# Substitutions in a minibinder against the MI domain of programmed cell death protein 4

The binder covers a mostly helical surface on the MI domain of rat programmed cell death protein 4, where small and hydrophobic residues lie among polar side chains.

Target sequence: AFEKTLTPIIQEYFEHGDTNEVAEMLRDLNLGEMKSGVPVLAVSLALEGKASHREMTSKLLSDLCGTVMSTNDVEKSFDKLLKDLPELALDTPRAPQLVGQFIARAVGDGILCNTYIDSYKG

Starting binder sequence: GPEDMTISELVKAGLKRAFVKKLRRDYGPTKKQARAVYKLMKKVLIAAGMLDPNAVDVDGDDQ

Structure prediction before any mutation:
Amino acid sequence: AFEKTLTPIIQEYFEHGDTNEVAEMLRDLNLGEMKSGVPVLAVSLALEGKASHREMTSKLLSDLCGTVMSTNDVEKSFDKLLKDLPELALDTPRAPQLVGQFIARAVGDGILCNTYIDSYKG
Amino acid sequence: GPEDMTISELVKAGLKRAFVKKLRRDYGPTKKQARAVYKLMKKVLIAAGMLDPNAVDVDGDDQ
């Protein structure tokens, strides 16, 4: 149900680039603890997409953090992505490079901090 | 050469200085942040079986 509901929203975002529309839809869904699944799904879809979709995903995470998501939600998302990395690499051999790029961009955008990076345990 | 390598390839090759330079150039982290990301990526690749736990950095510590 979560992926079925969210996938069309993210795919439309890849067509339009309207982060406010995504934020409004997420508010209406009242995701609660499932909020951290949104960056996981967006990144997963972008791994098989164009470089533009990956850039749009980084922009989405930056715009959603501090509005509909907390930094804790984003941190949980990256915990999940990093834990899943071996499985992601089976479908997308470049996944380690691409997930690393998402992390580097998130750090550069200020939504992941050194505290998260230094404390990551897996 | 190092400028042709992906960030995951740079970590696997132990090229910490080249990794930090690339992250700062392409993604915006500071030098300190990029060093932290390098260490994180090493941990993750080791845990995933993609990097030898005994691998050492070729270019040593940061400058």
């Amino acid at each position: 149900a979560f992926e079925k509901t969210l996938t069309p929203i993210i795919q439309e975002y890849f067509e339009h680039g309207d982060t406010n529309e995504v934020a409004e839809m997420l508010r209406d869904l009242n995701l609660g603890e499932m909020k951290s699944g949104v960056p996981v799904l967006a990144v997963s879809l972008a791994l098989e997409g164009k470089a533009s979709h990956r850039e749009m995903t980084s922009k989405l995470l930056s715009d959603l953090c501090g509005t509909v998501m907390s930094t804790n939600d984003v941190e949980k998302s990256f915990d999940k992505l990093l834990k899943d990395l071996p499985e992601l690499a089976l479908d997308t051999p470049r996944a380690p490079q691409l997930v690393g790029q998402f992390i580097a961009r998130a750090v550069g955008d200020g939504i992941l901090c050194n505290t998260y990076i230094d404390s990551y345990k897996g | 050469g190092p400028e042709d390598m992906t960030i995951s390839e740079l970590v696997k090759a132990g090229l910490k200085r080249a990794f930090v330079k690339k992250l700062r150039r392409d993604y915006g982290p500071t030098k300190k942040q990029a060093r932290a990301v390098y260490k994180l990526m090493k941990k993750v690749l080791i845990a995933a079986g993609m990097l030898d736990p005994n691998a050492v950095d070729v270019d040593g510590d940061d400058q």

In the 63-residue starting design, helix 1 lies against target Pro96, Gln97, Gly100 and Gln101. Helix 2 and the following loop cover the region around target Ala104 and Val107, while helix 3 reaches target residues including Leu82, Pro86, Ile117 and Tyr120. All structures and changes in binding described here are computed predictions, not measurements. Each mutant is compared with its parent, the best design up to that point.

1. Ala48Met strengthens the modelled interaction. Alanine in binder helix 3 touches target Pro86, whereas methionine reaches Leu85 and Pro96. The longer, flexible side chain probably fills hydrophobic space between them, outweighing the loss of contact between target Leu82 and binder Leu40 and Val44. This mutant becomes the parent.

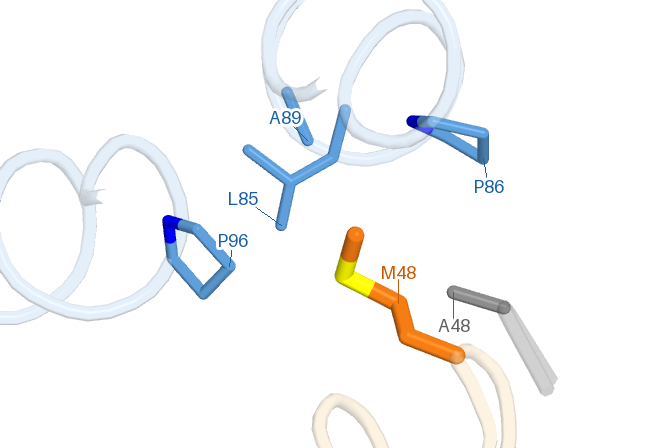
Ala48Met, with the old side chain in gray, the new one in orange, and target Leu85, Pro86, Ala89 and Pro96 in blue. In every panel, a dashed line is a polar contact in that particular model; a bond that most other predictions lack is treated as absent in the text.

2. Gln33Tyr ranks far worse and is dropped. The glutamine, in helix 3, rests against target Val107, but with tyrosine the binder cannot be placed reliably. A rigid ring may be too bulky here, although there are no dependable new contacts to confirm this.

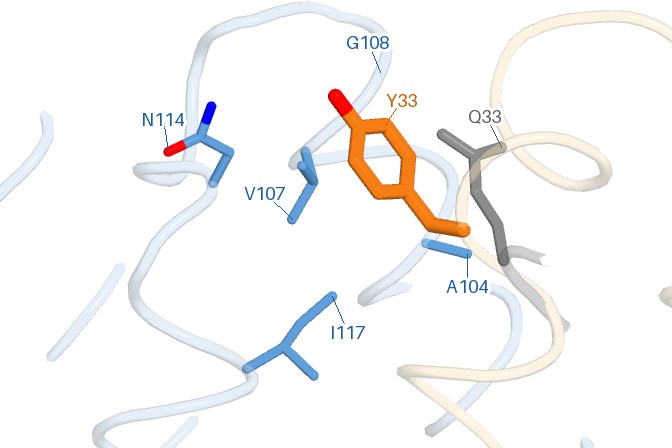
Gln33Tyr near target Val107, Asn114 and Ile117, with the old binder laid onto the new pose.

3. Leu23Gln is computed to be highly unfavorable. Leucine in helix 2 meets target Ala104, while glutamine finds no lasting partner. The binder shifts: Thr6 and Ile7 lose their contacts, and Val11, Leu15 and Ala18 settle around target Pro96 and Gln97. The nonpolar contact with Ala104 appears to help set the binder's orientation, and Leu23 stays.

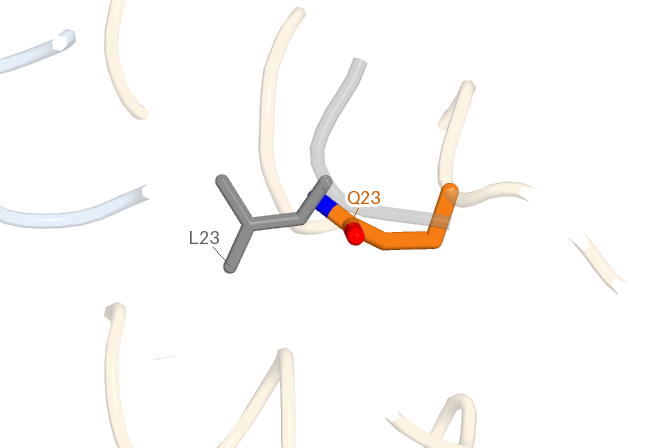
Leu23Gln, with the old binder laid onto the new pose and no target residue near enough to draw.

4. Ser8His makes the modelled interaction much weaker and is discarded. Both side chains touch target Gln97. Helix 3 gains contacts elsewhere, but binder Pro29 parts from target Val107 and Gly108, so accommodating the larger ring in helix 1 may disturb the fit further along the interface.

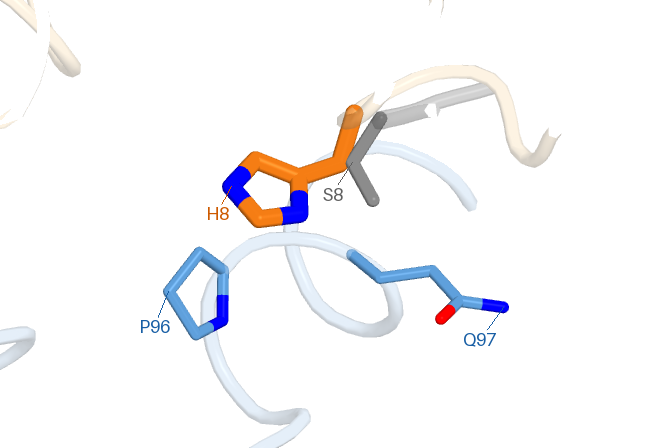
Ser8His beside target Pro96 and Gln97.

5. Lys43Trp ranks far below the parent, which is retained. Lysine in helix 3 forms a hydrogen bond with the backbone of target Tyr120, whereas the tryptophan mutant has no well-defined position on the target. Either the lost bond or the bulky indole could be responsible.

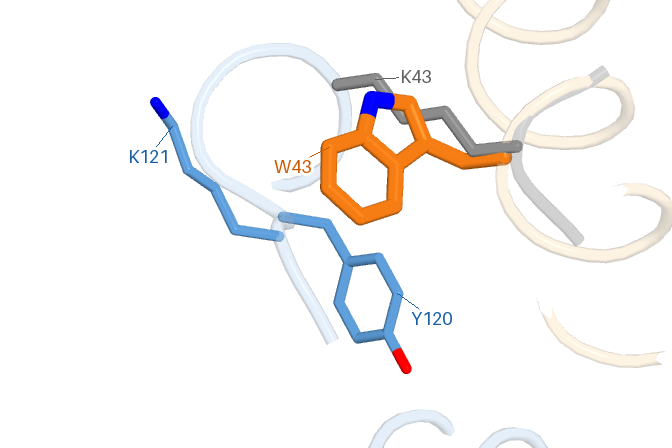
Lys43Trp beside target Tyr120 and Lys121.

6. Lys12Gln leaves the ranking about the same. Neither side chain at this helix 1 position engages the target consistently, which probably explains why removing the charge matters little. The parent keeps its lysine.

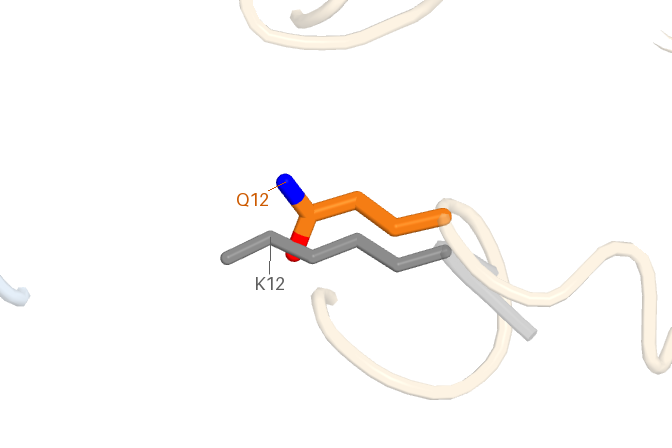
Lys12Gln, with no target residue close enough to be shown.

7. Thr6Val is computed to be roughly neutral and is not carried forward. Valine resembles threonine in shape and preserves this loop residue's contact with target Gln97, suggesting that the hydroxyl is dispensable. Binder Leu40 regains target Leu82 without evident benefit.

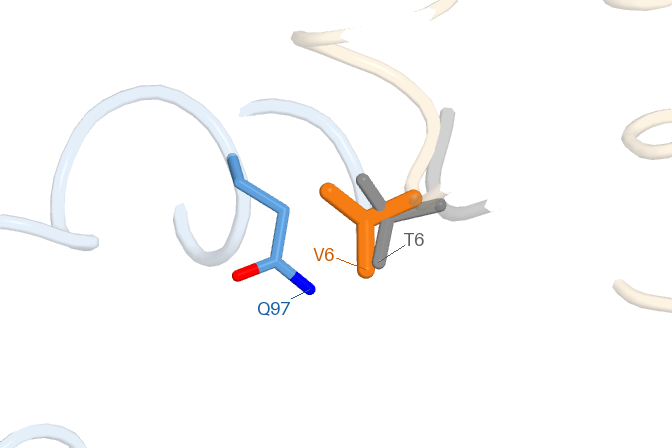
Thr6Val next to target Gln97.

8. With Ile7Met, the modelled interaction gets much weaker. Methionine lies over target Gly100 and Gln101 as isoleucine does, and its backbone adds a hydrogen bond to Gln97, but binder Leu40 loses target Ile117. These changes do not readily explain so large a decline, though the stiffer, branched isoleucine may sit better over glycine. Ile7 is retained.

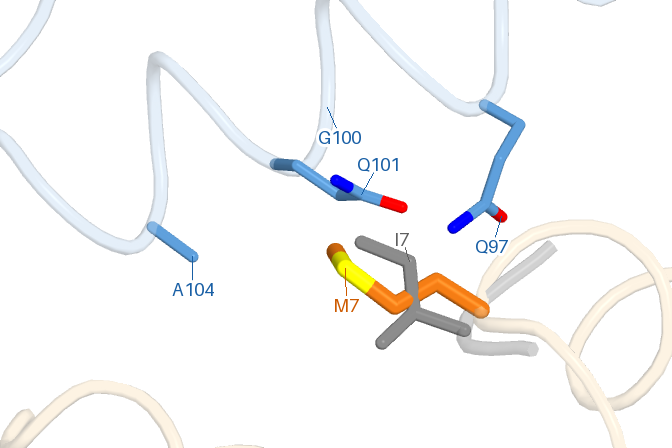
Ile7Met with target Gln97, Gly100, Gln101 and Ala104.

9. Leu23Thr ranks much worse and is set aside. The contact with target Ala104 disappears and the binder moves, releasing Thr6 and Ile7 and bringing Leu10 and Val11 against target Pro93, Arg94 and Pro96. Glutamine and threonine differ in shape yet have similar effects, which points to a need for leucine's hydrophobic surface.

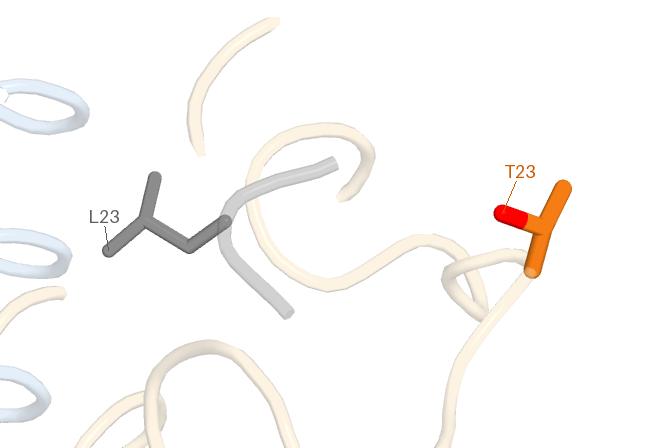
Leu23Thr, with the old binder superimposed on the new pose and no target residue within drawing range.

10. Pro29Glu is strongly unfavorable in the computation and is not kept. The loop proline rests on target Val107 and Gly108, while the glutamate mutant yields no trustworthy arrangement of the complex. A carboxylate is plausibly a poor match for this nonpolar patch.

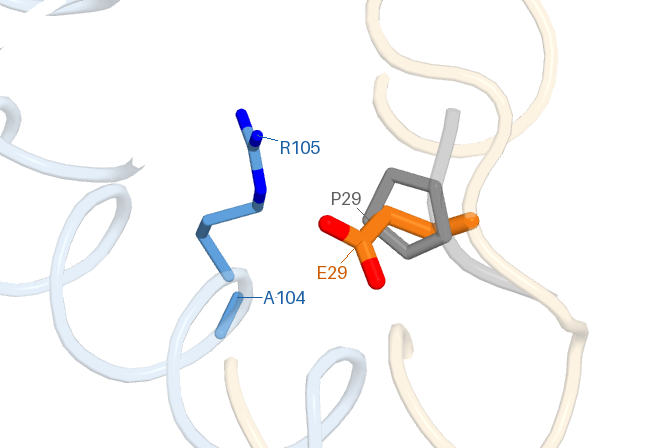
Pro29Glu near target Ala104 and Arg105, with the old binder laid onto the new pose.

11. Pro29Tyr greatly weakens the modelled interaction, leaving the parent in place. Proline's fit against target Val107 and Gly108 again gives way to an uncertain placement. Tyrosine is uncharged, so its size or its polar hydroxyl may be the difficulty.

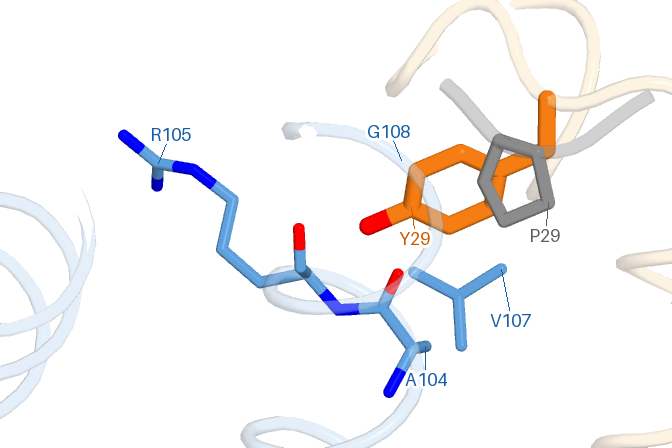
Pro29Tyr with target Ala104, Arg105, Val107 and Gly108.

12. Ala47Arg ranks better. Alanine in helix 3 has no persistent target contact, but arginine hydrogen-bonds to the backbone of target Leu82 and Lys83 and lies against Pro86. Binder Lys43 also gains packing against target Tyr120. Arginine's long chain and terminal hydrogen-bond donors seem well suited to reaching backbone carbonyls here. The new parent carries Ala47Arg + Ala48Met.

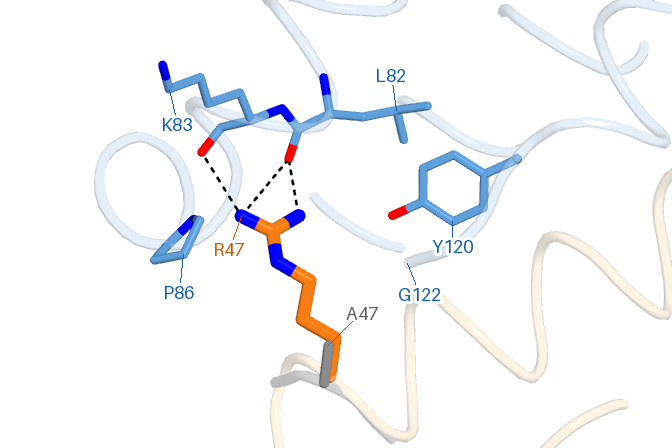
Ala47Arg with target Leu82, Lys83, Pro86 and Tyr120.

13. Arg47Trp is computed to be unfavorable. Tryptophan touches target Lys83 and Pro86 but loses arginine's hydrogen bonds to the backbone. Binder Lys43 and Val44 also lose packing against target Tyr120, as does Met48 against target Pro86. New hydrogen bonds from binder Ile7 and Ser8 to target Gln97 apparently do not compensate. Bulk alone seems insufficient, and Arg47 stays.

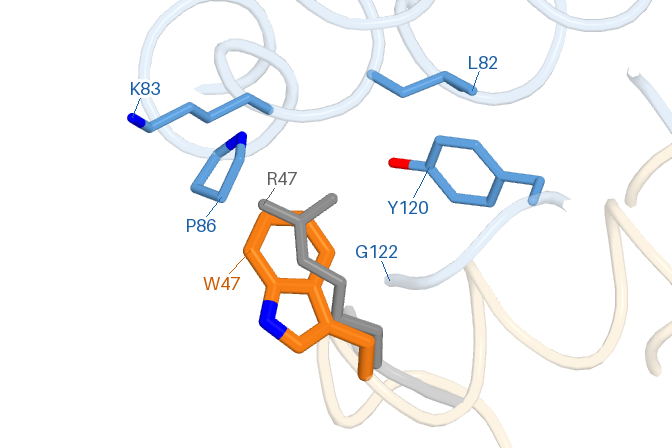
Arg47Trp with target Leu82, Lys83, Pro86 and Tyr120.

14. Pro29Leu makes the modelled interaction stronger. Leucine keeps target Val107 but not Gly108, while binder Tyr27 loses target Gln101 and binder Met50 loses target Pro96, so the contacts do not explain the gain. Taken with the glutamate and tyrosine mutants, it suggests a preference for a moderately sized aliphatic side chain, with no requirement for proline's ring. Leu29 joins the parent.

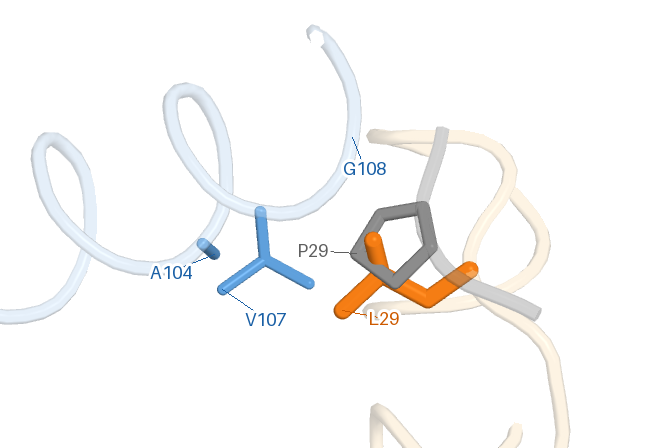
Pro29Leu beside target Ala104, Val107 and Gly108.

15. Thr6Tyr ranks about level with the parent and is not adopted. Tyrosine keeps target Gln97 and also reaches Arg94, while binder Leu29 picks up target Ala104. Together with the valine mutant, this suggests a tolerant position where extra contact adds little.

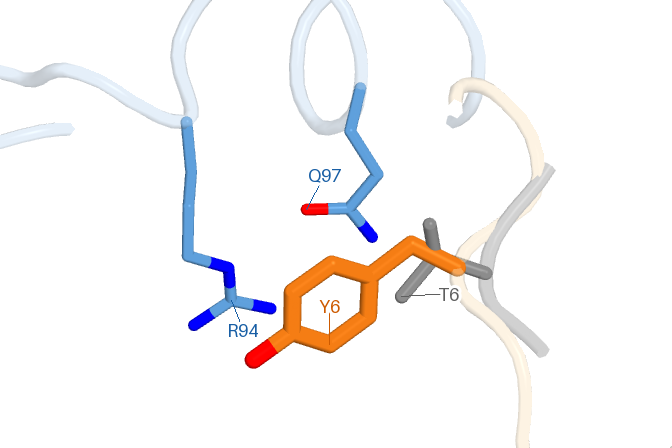
Thr6Tyr next to target Arg94 and Gln97.

16. Lys43Val leaves the modelled interaction essentially unchanged, and the parent stands. Valine still touches target Tyr120 but gives up lysine's hydrogen bond. Among other changes, binder Gln33 gains a hydrogen bond to target Asn114 and binder Arg47 loses one to target Leu82. The lysine's bond thus appears dispensable, making bulk the likelier problem with tryptophan.

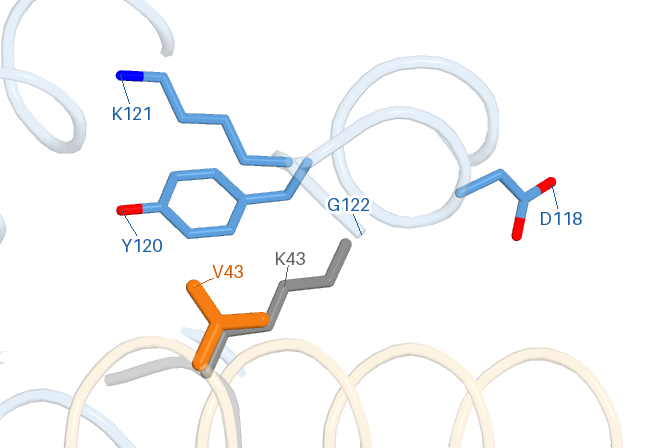
Lys43Val with target Asp118, Tyr120, Lys121 and Gly122.

The best design of the series is Pro29Leu + Ala47Arg + Ala48Met. It ranks far better than the start, and its interface is predicted with confidence.

Final binder sequence: GPEDMTISELVKAGLKRAFVKKLRRDYGLTKKQARAVYKLMKKVLIRMGMLDPNAVDVDGDDQ

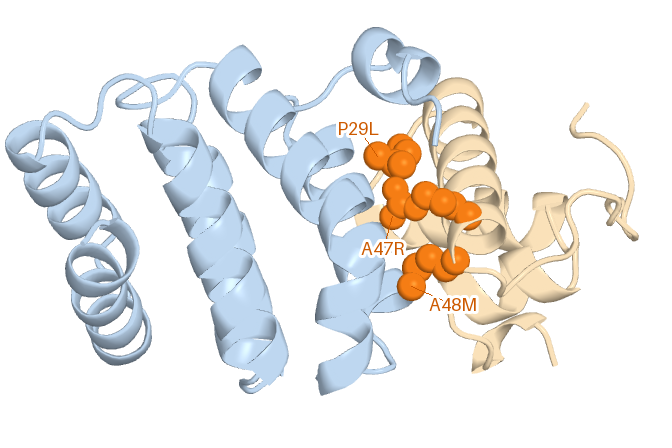
The whole final complex, with the target in pale blue, the binder in pale orange, and the side chains from Pro29Leu + Ala47Arg + Ala48Met as orange spheres.

Against this target, the predictions favor aliphatic side chains matched to each nonpolar patch: binder Ile7 over target Gly100 and Gln101, Leu23 on target Ala104, Leu29 on target Val107, and a long, flexible Met48 among target Leu85, Pro86 and Pro96. They also favor a long hydrogen-bond donor, arginine, at binder position 47, where it reaches the backbone of target Leu82. Binder Tyr27, Ala36, Leu40 and Val44 add to the interface, but the series does not vary them.

The predictions disfavor polar replacements at binder position 23, methionine at 7, glutamate at 29, and the aromatic rings tried at 8, 29, 33, 43 and 47. A small serine is preferred at 8 and glutamine at 33, while position 43 accepts lysine or valine, and positions 6 and 12 tolerate the substitutions tested.